Editing a nanobody against a Margulisiibacteriota nucleotidyltransferase

The surface this nanobody covers is made of two helical stretches and a loop, with aromatic, aliphatic and charged side chains. It belongs to a nucleotidyltransferase from unclassified Candidatus Margulisiibacteriota.

Target sequence: MQTPHQIQLDNFKNSFDRLVEVLERNIEDDDIVLDATIQRFEFTFENSWKTIKLVLKDQGIECLSPRECIKQAFRYGWILDEDTFLNLLEARNLTSHTYAKPIALTVYRTIKQNASAFEYLYKKIRELYL

Starting nanobody: QVQLQESGGGLVQPGGSLRLSCAASGSNFSSLDMGWYRQPPGKQREWVATILSDGSPLYADSVKGRFAISRDNAKNTVYLQMNDLKPEDTAVYYCNAVHLRGQSWGQGTQVTVSS

Backbone model:
Amino acid sequence: MQTPHQIQLDNFKNSFDRLVEVLERNIEDDDIVLDATIQRFEFTFENSWKTIKLVLKDQGIECLSPRECIKQAFRYGWILDEDTFLNLLEARNLTSHTYAKPIALTVYRTIKQNASAFEYLYKKIRELYL
Amino acid sequence: QVQLQESGGGLVQPGGSLRLSCAASGSNFSSLDMGWYRQPPGKQREWVATILSDGSPLYADSVKGRFAISRDNAKNTVYLQMNDLKPEDTAVYYCNAVHLRGQSWGQGTQVTVSS
């Protein structure tokens, strides 16, 4: 029987794995790769901060926005570089408004450069529940 | 609590090298993720590099290929080898340790890259 945090951790890991999978493909070969990357990033980012929020709540701490949750995660050492996650938050905010290709490519580059930060976050939070 | 002490900072010319050391006191060093952050003059502290407890290194883009992080678990020490230094690398460098419920920070060591 899984706990709520185990379910959320699995959701985060699964979305991240799917993002990694598409990042290994070449966007110049097929515009669908770009679209899939952005969509899978949206899921991964949402799961990342929801995971942070859930873990903080278990410790009696409420964060009410992705930005607040990111600041707290850095304070506790679950993320290495707060600026990396703030850049990912900015990229997430741009995804809702873009089918303009230059903006989509800017978002893609941000995702590709910074996606490994999700892996470290997952590792640290999983360690809390071992 | 983990206590951290940095050393090895100094003045160096552009293109030069320095090696920073951070000695940790306290138990369980081999289980900690250890790292370096820097604070350039008038700017916020920024991440530089981390070495995981398993020895895997991670680097900020601005230092990849020029800096190398390593650890010696027998000496409870983490190192930052900084090569091809640029004026932009001028900062106070802080060692940190990530433990289960938070982070510990050193006092910092000054690195100045100037002609």

All structures and binding effects here are computed by a structure prediction model, not measured. Numbering is sequential along each chain and follows no antibody scheme.

1. What is expected of V98Y with G102S, in the binder's CDR3, where V98 rests against target G77 and G102 grazes target Y76? Binding is likely impaired relative to the start. The variant cannot be placed reliably. Tyrosine may crowd the target loop, but the edits' effects cannot be separated.

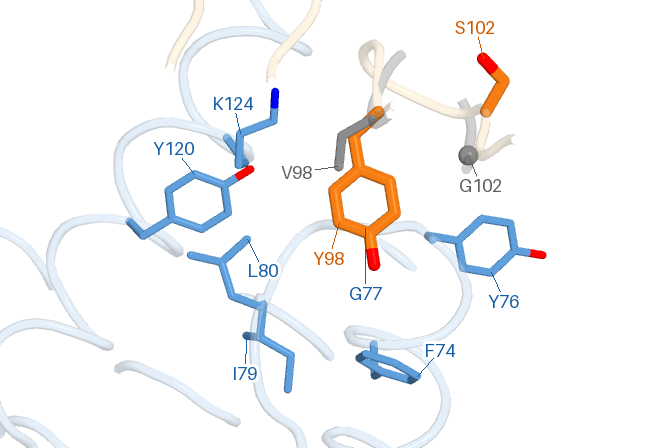
V98Y and G102S overlaid on the earlier pose near target Y76, G77 and L80, with old side chains gray, new ones orange and target residues blue. Only one of the repeated predictions is pictured each time, with dashes for its possible hydrogen bonds; the text follows the consensus of the predictions, so the two can differ.

2. Suppose L100R replaces a CDR3 leucine that brushes target E127 and L128. Would the nanobody bind more poorly? No, it is predicted to bind far better, and the edit is kept. R100 only skims L128, so contacts do not explain the gain. Longer-range attraction to acidic E127 is one possibility.

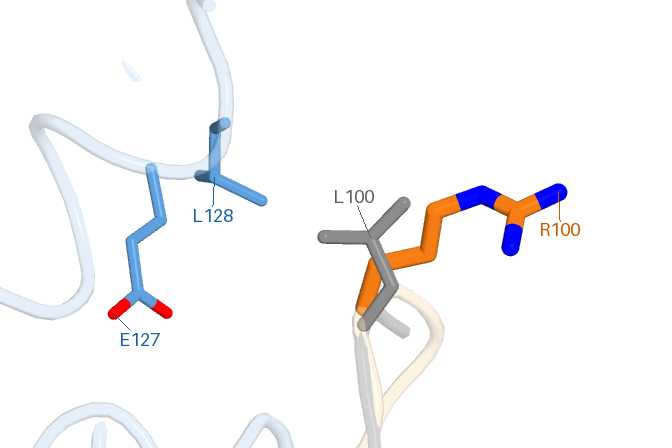
L100R beside target E127 and L128.

3. Does D33N impair binding, given that D33 in CDR1 hydrogen-bonds to target Y120 and forms salt bridges with target K123 and K124? Yes, predicted binding suffers greatly, and no dependable pose emerges. Asparagine is similar in size but neutral, which suggests that the charge matters.

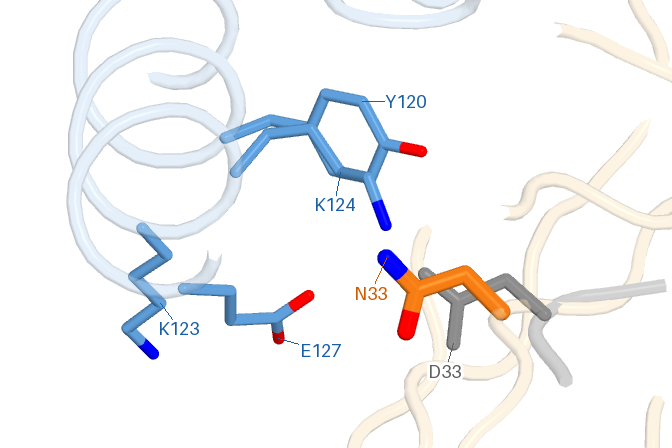
D33N with target Y120, K123, K124 and E127.

4. How does affinity change with L58Q, at a CDR2 leucine lightly touching target L80 and Y120? Predicted affinity falls. Q58 keeps those light contacts, but binder W105 loses its contact with target F74. The polar replacement may shift how the nanobody sits.

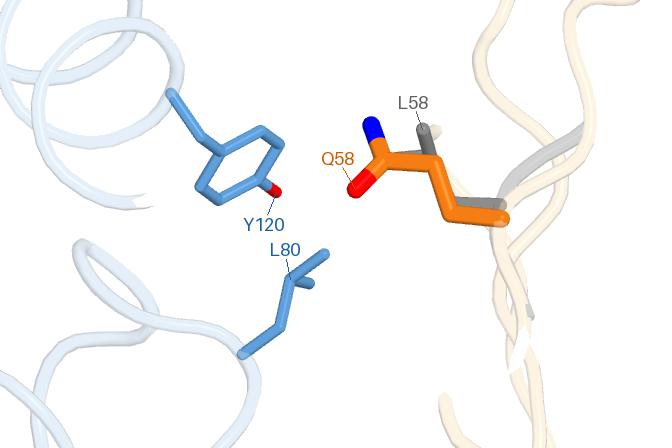
L58Q near target L80 and Y120.

5. Is affinity likely to rise or fall when D33N and L58G replace the aspartate bonded to target Y120, K123 and K124 and the leucine bordering target L80 and Y120? It is predicted to fall sharply, and the pose is uncertain. D33N alone has a large cost, so glycine's share is unknown.

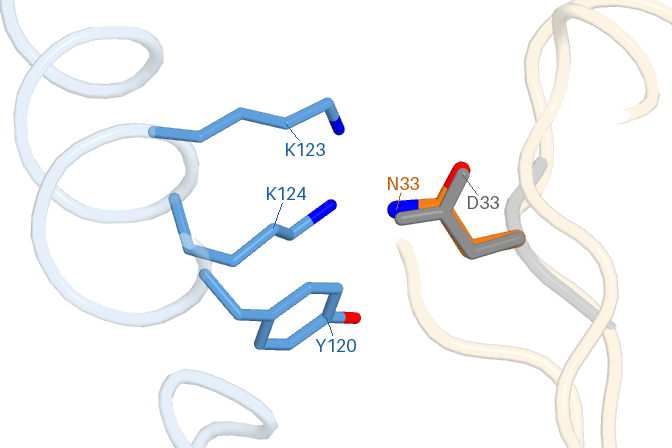
D33N overlaid on the earlier pose, with target Y120, K123 and K124.

6. Does L58F, at that same leucine beside target L80 and Y120, favor or disfavor binding? It strongly disfavors modelled binding, leaving no trustworthy placement. Since glutamine also does worse, the site may need both leucine's nonpolar character and its shape.

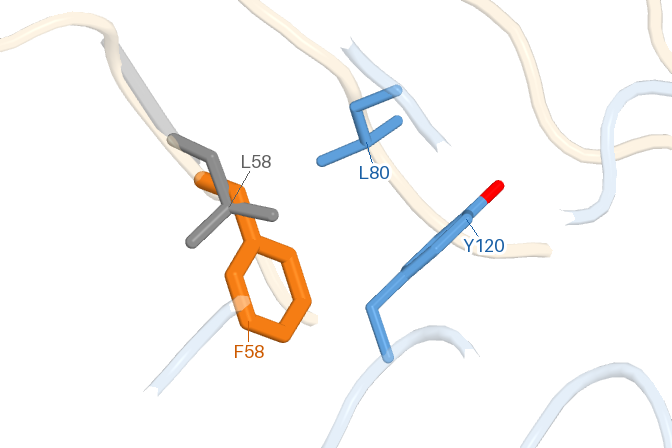
L58F near target L80 and Y120.

7. What outcome is expected from V98H, where the binder's valine lies against target G77? Binding is likely much weaker than in the best design so far. H98 contacts G77 and target L80 and hydrogen-bonds to the G77 backbone. These added contacts do not explain the loss, though burying a larger, polar ring may cost more than they return.

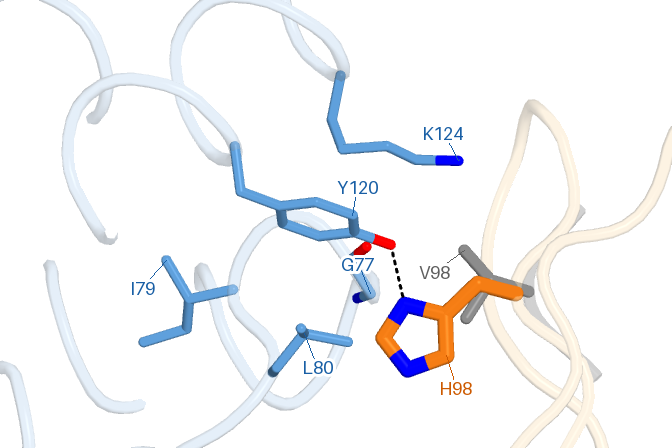
V98H with target G77, I79 and L80.

8. Suppose D33N and R100I replace the aspartate paired with target K123 and K124 and the arginine skimming target L128. Would this be a poorer binder? Yes, a far poorer one by prediction, with no settled pose. Both charges disappear, but D33N could account for the loss by itself.

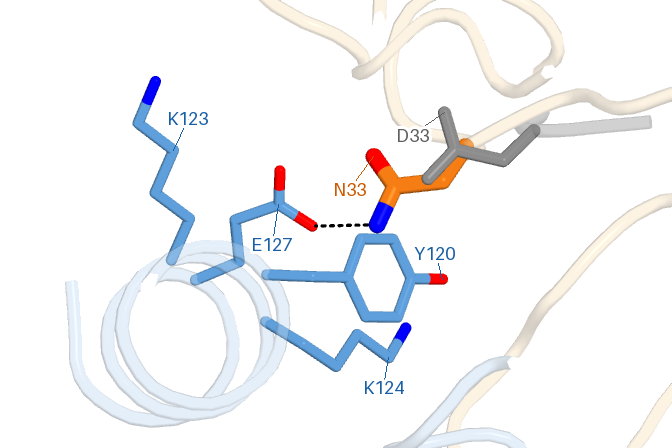
D33N among target Y120, K123, K124 and E127.

9. Does D33Y, replacing the binder's link to target Y120, K123 and K124, impair binding? Yes, computed binding is severely impaired, and the placement is unreliable. Tyrosine can form hydrogen bonds, but it presumably cannot stand in for a negative charge beside the lysines.

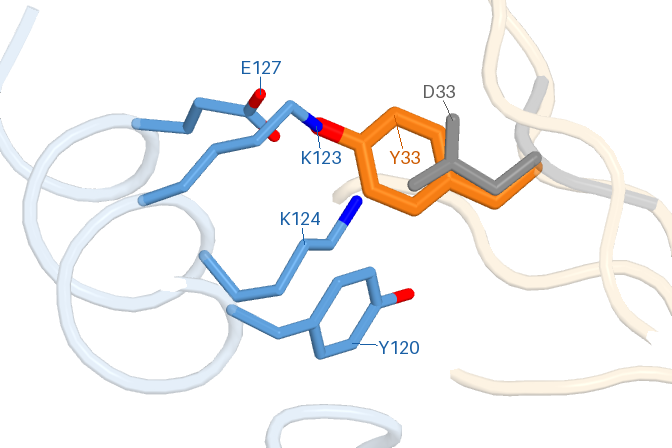
D33Y overlaid on the earlier pose, near target Y120, K123, K124 and E127.

10. What happens to affinity with T50Y and L52H in CDR2, where T50 sits against target L80 and L52 against target Y120? Predicted affinity drops steeply, and no credible complex results. Tyrosine may be too bulky or histidine too polar, but neither edit is tested alone.

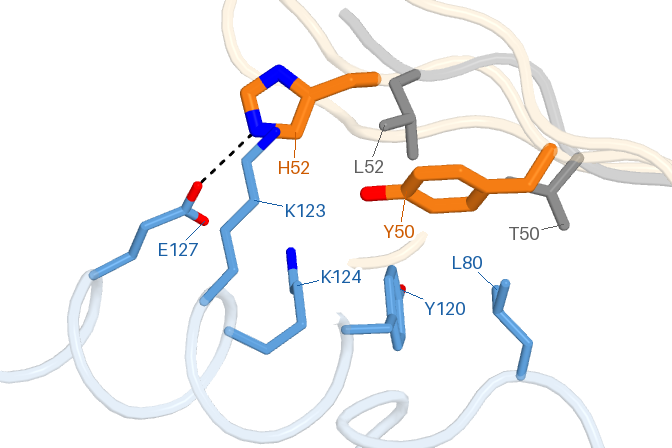
T50Y and L52H with target L80, Y120 and K123.

11. Is the D33L variant likely to gain or lose affinity, with leucine replacing the aspartate that engages target Y120, K123 and K124? It is expected to lose a great deal, and its pose is unresolved. Amide, aromatic and aliphatic replacements all fare badly, pointing to the missing charge as the common cause.

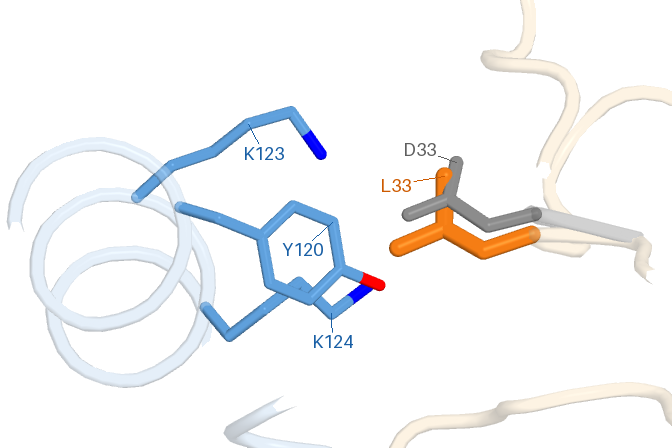
D33L overlaid on the earlier pose, beside target Y120, K123 and K124.

12. Does G102L, at a CDR3 glycine just reaching target R75 and Y76, favor or disfavor binding? It disfavors predicted binding. L102 grazes Y76, binder R100 and R101 settle against target L128, and R100 gains a backbone hydrogen bond to target W78. However, target Y120 loses its hydrogen bond with binder D33 and its contact with binder L52. CDR3 may be rearranging at the other loops' expense.

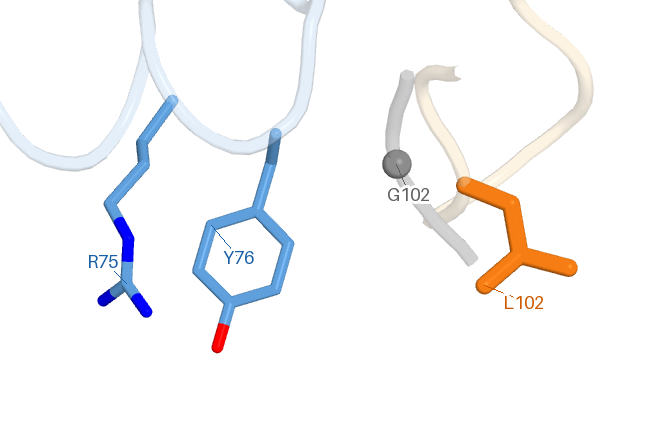
G102L beside target R75 and Y76.

13. What is expected of L52I, at the CDR2 leucine resting on target Y120? Binding is predicted to improve, and the edit joins L100R in the best design so far. I52 keeps the Y120 contact and also reaches target K123. Branching closer to the backbone may fit this helix surface better.

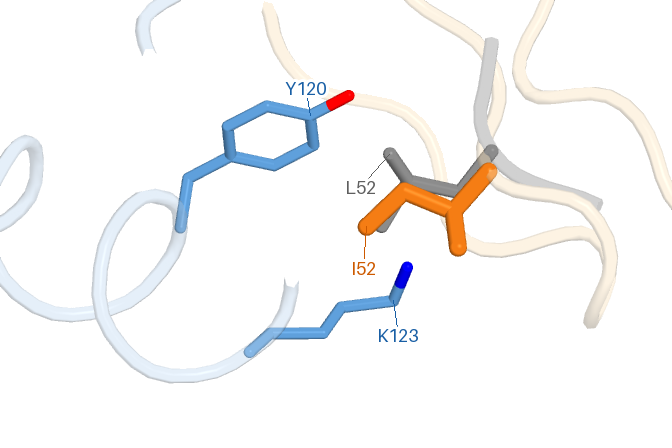
L52I with target Y120 and K123.

14. Suppose I52V shortens the isoleucine lying against target Y120 and K123. Would binding be poorer? No, it is predicted to be about as good, and I52 stays. V52 retains only the K123 contact, which suggests that the branched shape shared by valine and isoleucine matters more than reaching Y120.

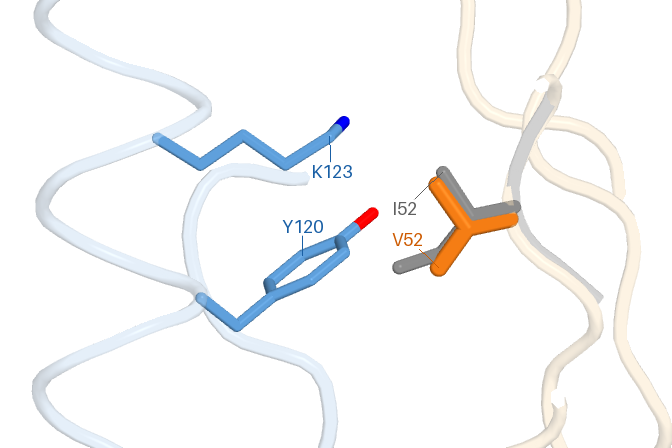
I52V with target Y120 and K123.

15. Do I52D and V98Y impair binding, where binder I52 meets target Y120 and K123 and binder V98 meets target G77? Yes, modelled binding is much worse, with no convincing pose. Burying a charge at 52 or crowding the loop at 98 could each be responsible.

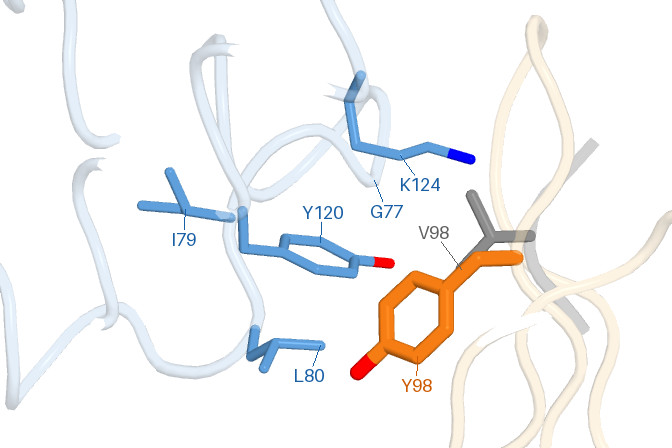
V98Y near target G77, I79 and L80.

16. How does affinity respond to V98I with Q103R, where both original CDR3 residues contact target G77 and Q103 hydrogen-bonds to the backbone of target F74? Predicted affinity rises, and both edits are kept. Those contacts persist, while R103 also lies against F74 and hydrogen-bonds to the backbone of target I79. Arginine's reach and hydrogen-bond donors may suit this loop, though the larger I98 could also contribute.

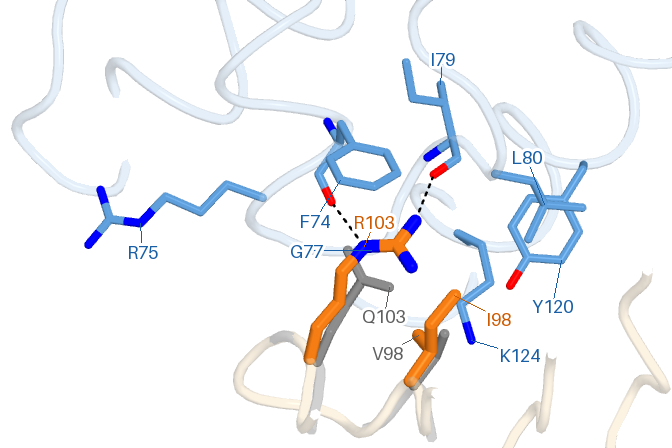
V98I and Q103R with target F74, G77, I79 and L80.

17. Is G102I, at the binder glycine brushing target R75 and Y76, likely to gain or lose affinity? It is expected to lose affinity and is not kept. I102 skims Y76, and binder R101 gains contacts with target Y76 and L128. Meanwhile, binder D33 loses its packing against target Y120 and its salt bridge to target K123. As with leucine, added bulk seems to unsettle contacts elsewhere.

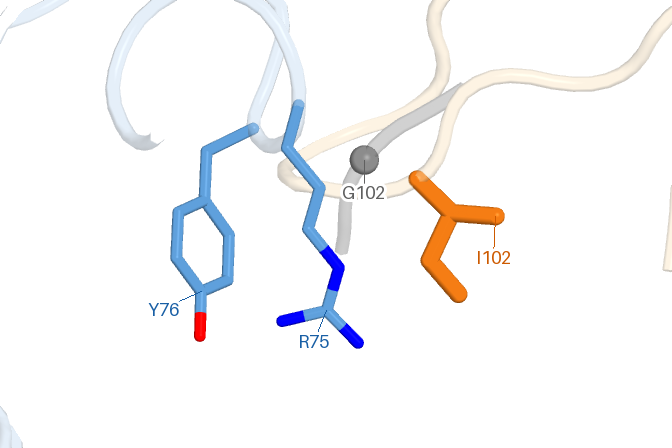
G102I beside target R75 and Y76.

The best design overall is variant 16, which carries L52I, V98I, L100R and Q103R. It is predicted to bind far better than the start, and its interface is modelled with confidence.

Final nanobody: QVQLQESGGGLVQPGGSLRLSCAASGSNFSSLDMGWYRQPPGKQREWVATIISDGSPLYADSVKGRFAISRDNAKNTVYLQMNDLKPEDTAVYYCNAIHRRGRSWGQGTQVTVSS

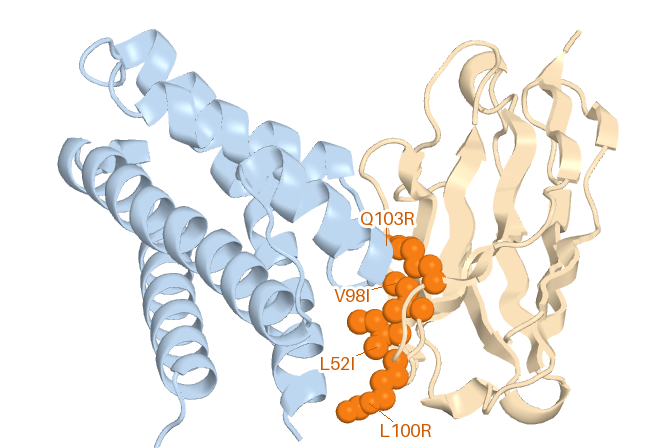
The final complex, with the target pale blue, the binder pale orange and side chains that differ from the start as orange spheres.

Against this target, the predictions favor aspartate at binder position 33, facing target Y120, K123 and K124, with isoleucine or valine nearby at 52. Around target F74 to L80, they favor an aliphatic residue at binder position 98, with I98 and R103 as the best pair tried. Arginine at 100 brings a large predicted gain despite little direct contact. Binder framework residues Y37, W47 and W105, never edited, complete the interface with T50 by covering target F74, L80 and D81.

The predictions also favor keeping binder L58 and G102. The edits to avoid are neutral residues at 33, rings at 98, glutamine or phenylalanine at 58, and bulky side chains at 102. Tyrosine at 50 and polar residues at 52 are doubtful too, although they appear only alongside other edits.